The target is a DUF3221 domain-containing protein from Paenibacillus, possibly just one domain of it. The site spans several strands, a short helix and neighboring loops, and the binder is an antibody Fv. Measured binding plays no part here: every structure and effect is predicted.

Target: MKPLLLALLIAMAFTTGCTTSSQKAEPQNKEQNNDSEEFRIDEGRIVEKTMRWENTYLVLLIPNLSKEEVMTKTRNQLVEENKEQDIAYYFVDKKLYNTLDIGQQVRVKAELHQLEPYPPIRSAIKLEVLE

Starting binder: VH: EVQLVESGGGLVQPGGSLRLSCAASGFDLDYYRMHWVRQAPGKGLEWVAYINPFVGRISYADSVKGRFTISADTSKNTAYLQMNSLRAEDTAVYYCARDSIATQGAFEYWGQGTLVTVSS VL: DIQMTQSPSSLSASVGDRVTITCRASQSIGDDLAWYQQKPGKAPKLLIYSATSLQSGVPSRFSGSRSGTDFTLTISSLQPEDFATYYCQQYERIRLTFGQGTKVEIK

Numbering runs sequentially along each chain. Binder residues are marked heavy or light, and unmarked residues belong to the target. Each step mutates the parent, the best design so far.

Do heavy Ile101Phe and light Glu92Gln push predicted affinity up or down? Neither, it seems, and the parent stays. The ring fills the same patch as the isoleucine, against Val92, Asp93, Leu96 and Ala124 through Lys126. Light Gln92 loses a backbone hydrogen bond to Lys109 without evident cost.

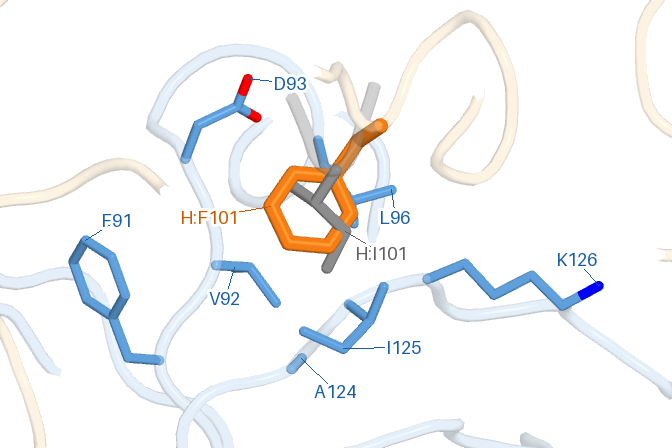
Heavy Ile101Phe, old side chain gray and new orange, with target residues including Val92, Leu96 and Ile125 in blue. In every panel, a dashed line is a polar contact in that particular model; the description keeps to bonds found in a majority of the models.

Should heavy Asn52Arg with heavy Ile101Gln be expected to bind worse than the parent? Yes, far worse, and no reliable pose emerges. Heavy Asn52 had hydrogen-bonded to Egress-free Glu111 and Ser123, where arginine may be too long, while glutamine puts a polar group on a partly hydrophobic patch. Either could be responsible.

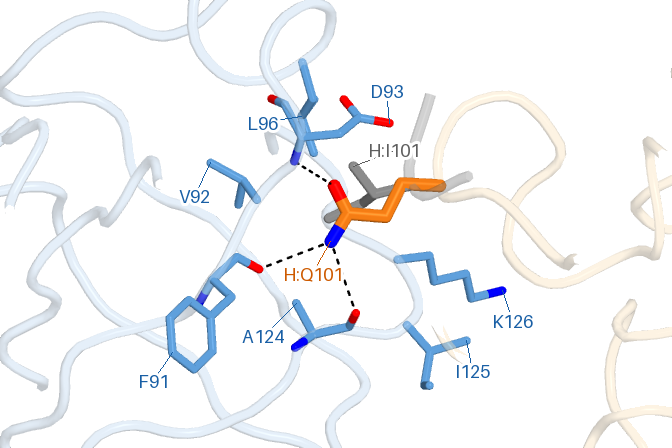
Heavy Ile101Gln with Val92, Leu96 and Ile125.

Is binding predicted to be better or worse after heavy Asp30Lys and light Arg93Leu? Neither, so the parent stands. Heavy position 30 gives up a faint contact with Lys2, and light position 93 only grazes the Glu37 to Phe39 loop before and after.

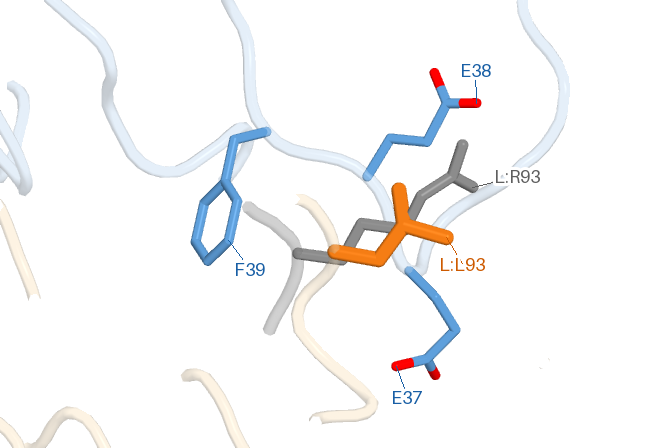
Light Arg93Leu with Glu37, Glu38 and Phe39.

Which way do heavy Arg57Ser and light Glu92Phe move predicted affinity? Hardly at all, and neither is kept. Serine forfeits the Glu111 salt bridge and bonds to the Asp35 and Ser36 backbone, but in a shifted pose it hydrogen-bonds to Glu111, which may compensate. Light Phe92 loses the backbone bond to Lys109.

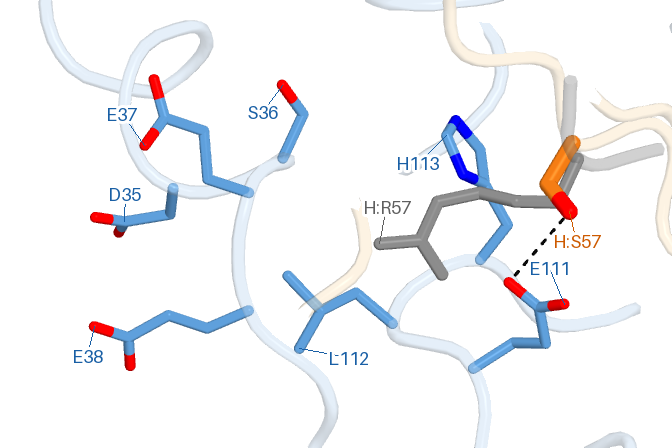
Heavy Arg57Ser with Asp35, Ser36, Glu111 and His113.

Would a variant with heavy Tyr50His and heavy Gly105Tyr fall below the parent in modelled binding? Yes, far below. Histidine loses the hydrogen bond to Glu111. Heavy Tyr105 reaches Glu111, Phe39 and Ile125, but the pose shifts and light Asp32 loses its salt bridge with Lys126. The added bulk may displace the binder.

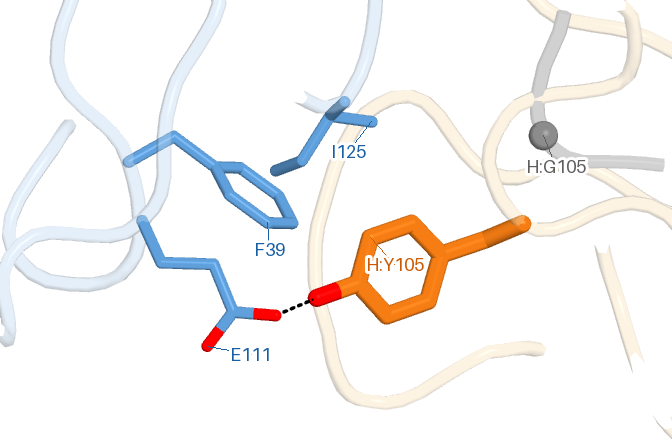
Heavy Gly105Tyr with Phe39, Glu111 and Ile125, the old binder laid onto the new pose.

After heavy Ile51Val and heavy Ala102Leu, is predicted binding better or worse? Worse, so both are dropped. Heavy position 51 makes no steady contact either way, and leucine packs against Lys95 and Leu96 where alanine only brushed the surface. These contacts do not explain the loss.

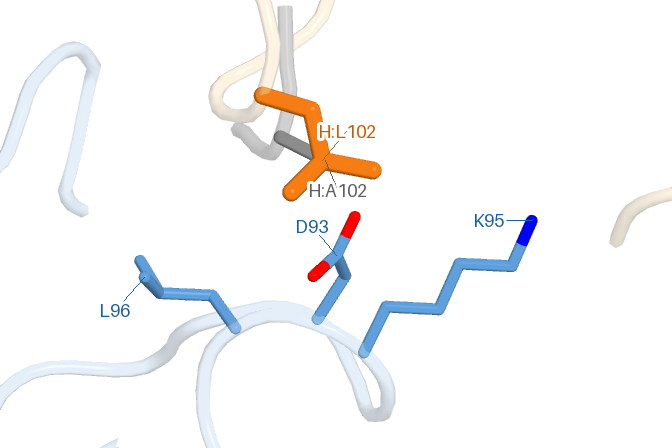
Heavy Ala102Leu with Asp93, Lys95 and Leu96.

Does computed affinity rise or fall with light Glu92Lys and light Ile94Arg? It falls. Light Arg94 keeps Phe39 but loses the packing and backbone bond with Glu37. Light Lys92 retains its backbone bond to Lys109, though placing like charges together may be unfavorable.

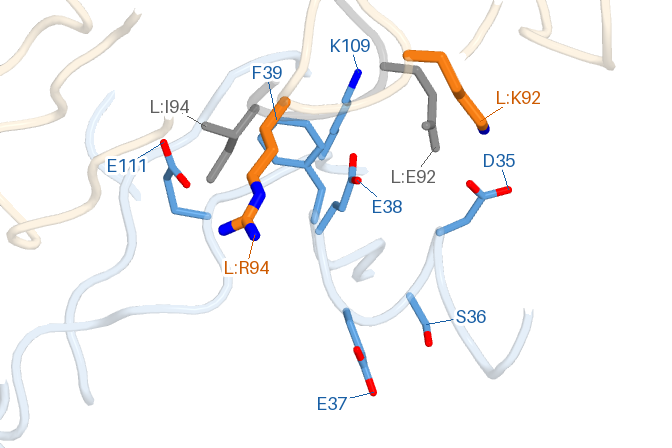
Light Ile94Arg and light Glu92Lys with Glu37, Phe39 and Lys109.

Are heavy Ile101Val and heavy Ala102Ser expected to weaken binding? No, it should improve, and this becomes the parent. Valine keeps most of the packing and adds a backbone hydrogen bond to Asp93, which serine binds through both backbone and hydroxyl. Heavy Gln104 gains a bond to the Leu127 backbone, and heavy Glu108 a salt bridge with Lys95. Small side chains may let the loop settle closer.

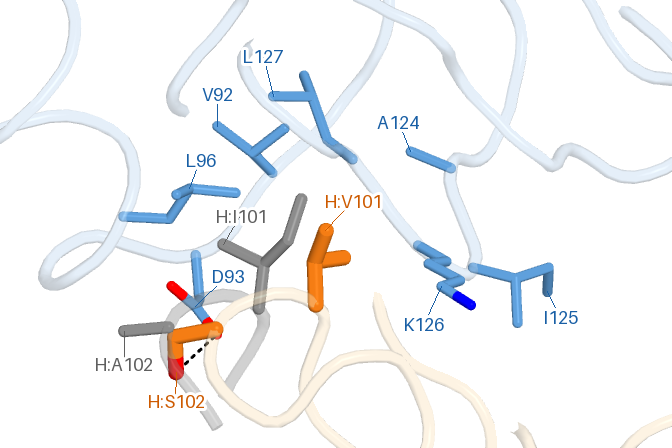
Heavy Ile101Val and heavy Ala102Ser with Asp93, Leu96 and Ile125.

Would modelled binding be better or worse after heavy Tyr50Arg and heavy Arg57Tyr? Similar, so the parent stays. Heavy Tyr57 gives up the Glu111 salt bridge and rests on Lys30 and His113. As the pose shifts, heavy Arg50 and heavy Arg33 pair with Glu111, suggesting that its partners can be exchanged.

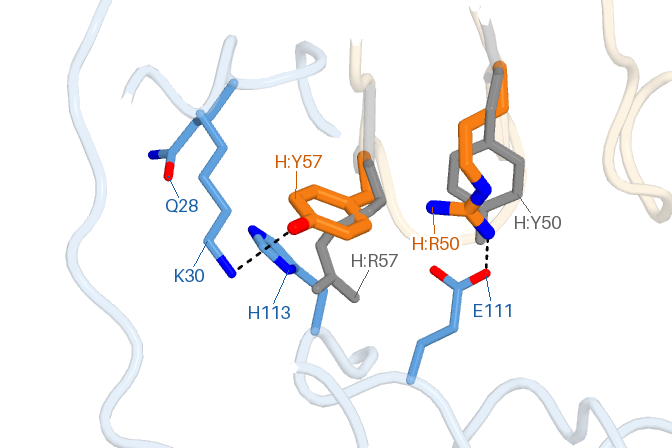
Heavy Arg57Tyr and heavy Tyr50Arg with Lys30, Glu111 and His113, the old binder laid onto the new pose.

Do heavy Asp30Gly and heavy Ser100Arg send predicted affinity up or down? Down. Glycine loses the contact with Lys2, and arginine finds no steady partner where serine skimmed Asp93 and Ile125. The pose shifts, separating heavy Tyr32 from Asp93 and heavy Val101 from Val92, perhaps to accommodate the arginine.

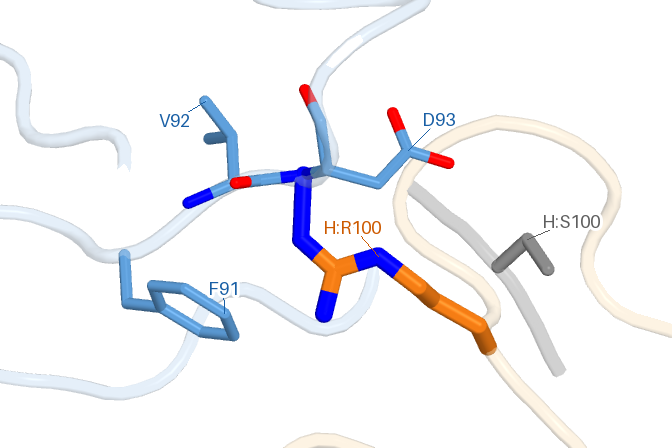
Heavy Ser100Arg with Phe91, Val92 and Asp93.

Should heavy Gln104Arg with heavy Gly105His bind worse than the parent in the model? Yes, far worse, with no dependable pose. The original residues bond to the backbone of Leu127 and Ile125, respectively. Histidine may crowd that close approach, and arginine may be repelled by Lys126.

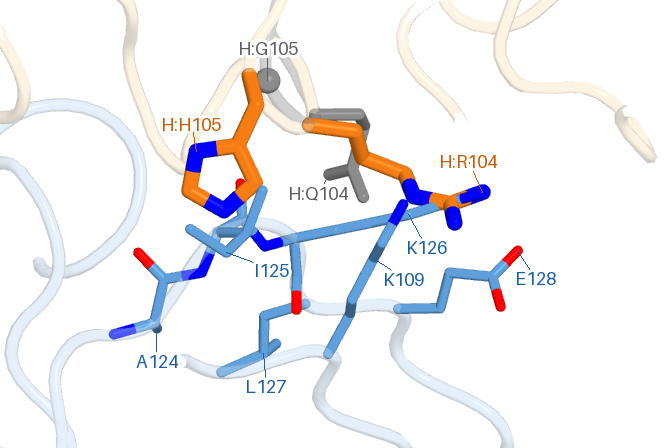
Heavy Gln104Arg and heavy Gly105His with Ile125, Lys126 and Leu127, the variant laid onto the earlier pose.

Is the binder predicted to do better or worse after heavy Tyr50Phe and light Asp32Tyr? Far worse. Phenylalanine lacks the hydroxyl that bonded to Glu111, and light Tyr32 merely rests against Lys109 and Lys126, where aspartate formed salt bridges. Both plausibly matter, since each deprives charged target residues of a partner.

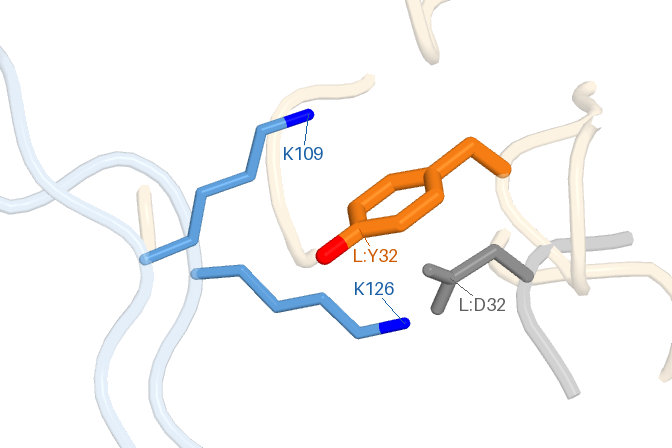
Light Asp32Tyr with Lys109 and Lys126.

Where do heavy Asp30Trp and light Arg93Ala take computed affinity? Nowhere much, and the parent remains. In a shifted pose, tryptophan trades Lys2 for Pro3 and Lys24, while alanine just brushes Phe39. Both positions again look peripheral.

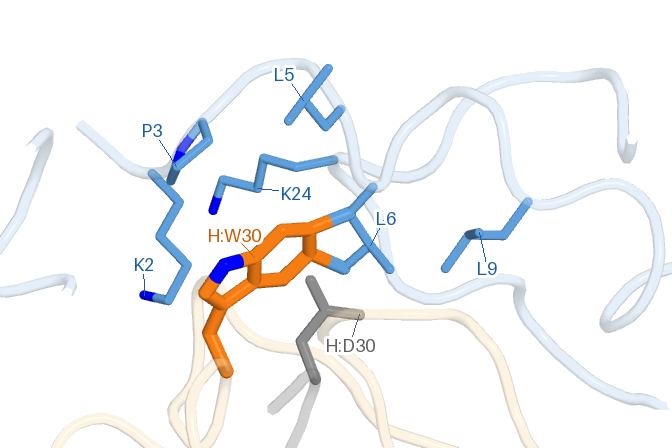
Heavy Asp30Trp with Lys2, Pro3 and Lys24.

Would light Arg93Asn with light Ile94Arg be predicted to trail the parent? No, it should bind better, and both carry forward. Asparagine hardly engages the target. As the pose shifts, light Arg94 keeps Phe39, adds Glu37 packing and a bond to the Glu38 backbone, and takes over the Glu111 salt bridge from heavy Arg57. Arginine suits this acidic area, but its earlier loss alongside light Glu92Lys suggests that context matters.

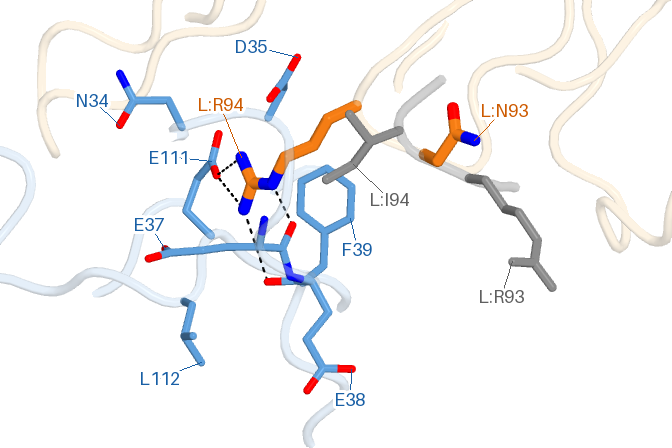
Light Ile94Arg and light Arg93Asn with Glu37, Glu38, Phe39 and Glu111.

Does modelled binding get better or worse after heavy Pro53Phe and heavy Val101Met? Far worse. Phenylalanine finds no steady contact, where proline grazed Leu6. Methionine keeps most of the packing, but the pose shifts and heavy positions 101 and 102 lose their hydrogen bonds to Asp93. Since a large ring was tolerated earlier at heavy 101, size alone is an unlikely explanation, and losing the proline may contribute.

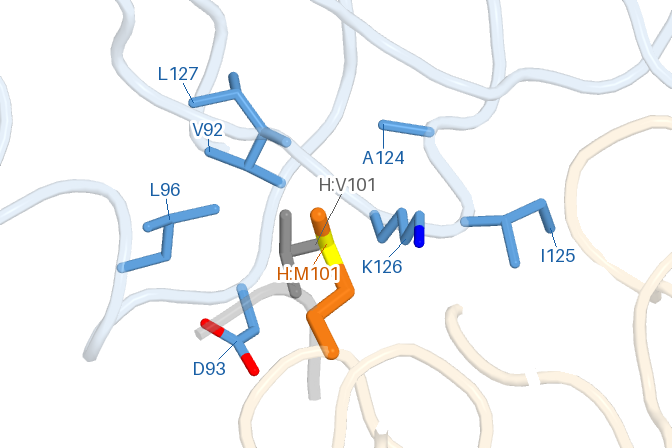
Heavy Val101Met with Val92, Asp93, Leu96 and Ile125.

Do heavy Ile51Val and light Tyr91Leu raise or lower predicted affinity? They raise it, giving a new parent. Valine makes no steady contact, and leucine, like the tyrosine, only skims Lys109, now also Phe39. The effect may be indirect: the pose shifts, heavy Tyr32 gains Phe91, heavy Val55 gains Ser123, and the Glu111 salt bridge returns from light Arg94 to heavy Arg57.

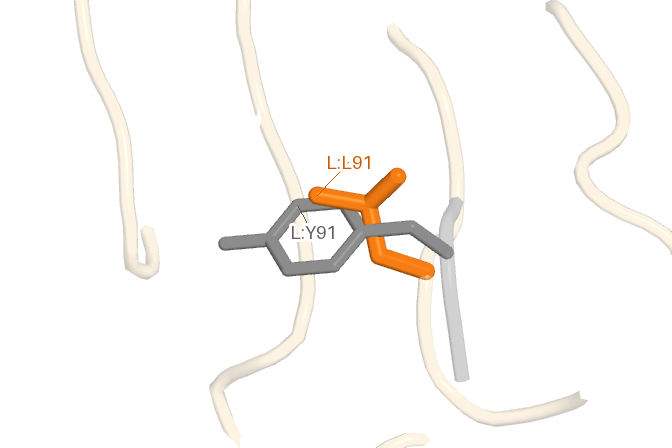
Light Tyr91Leu, with no target residue close enough to be drawn.

Should heavy Tyr109Asp with light Arg94Pro be expected to bind worse than the parent? Yes, so the parent stays. Aspartate loses a faint contact with Lys95. Proline packs against Glu37 through Phe39 but loses the hydrogen bonds to the Ser36 and Glu37 backbone, plausibly because it has no donor to offer. The pose also shifts.

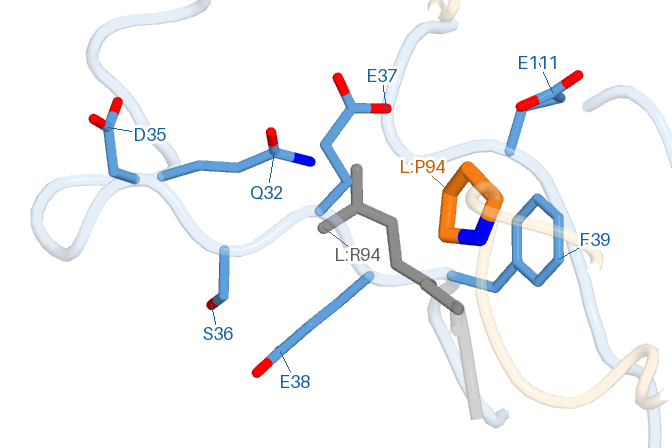
Light Arg94Pro with Ser36, Glu37, Glu38 and Phe39.

The best design carries heavy Ile51Val, Ile101Val and Ala102Ser, plus light Tyr91Leu, Arg93Asn and Ile94Arg. It is predicted to bind far better than the start, with a confidently modelled interface.

Final binder: VH: EVQLVESGGGLVQPGGSLRLSCAASGFDLDYYRMHWVRQAPGKGLEWVAYVNPFVGRISYADSVKGRFTISADTSKNTAYLQMNSLRAEDTAVYYCARDSVSTQGAFEYWGQGTLVTVSS VL: DIQMTQSPSSLSASVGDRVTITCRASQSIGDDLAWYQQKPGKAPKLLIYSATSLQSGVPSRFSGSRSGTDFTLTISSLQPEDFATYYCQQLENRRLTFGQGTKVEIK

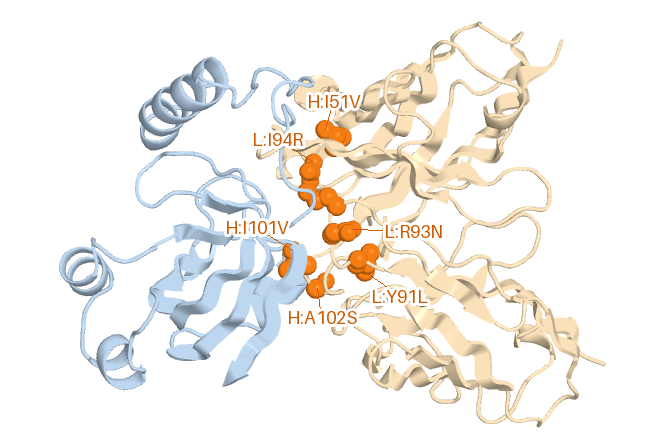
The final complex, target pale blue and binder pale orange, with side chains that differ from the start as orange spheres.

The predictions favor a compact heavy CDR3: valine at heavy 101 against Val92, Leu96 and Ile125, serine at heavy 102 bonding to Asp93, and glutamine and glycine at heavy 104 and 105 meeting the target backbone. They favor hydrogen-bonding or positive partners for Glu111, supplied by heavy Tyr50, Asn52 and Arg57, an acid at light 32 for Lys109 and Lys126, and, in the later designs, arginine at light 94 along the Ser36 to Phe39 loop. Heavy Tyr31, Tyr32 and Phe54 add aromatic packing around Phe91, Leu115 and Ile121, while heavy 30 and light 93 appear fairly permissive.

Because mutations came in pairs, individual credit remains an inference. With that limit, the predictions argue against bulk at heavy 100, 102 and 105, proline at light 94, and removing the polar interactions of heavy 50 or light 32.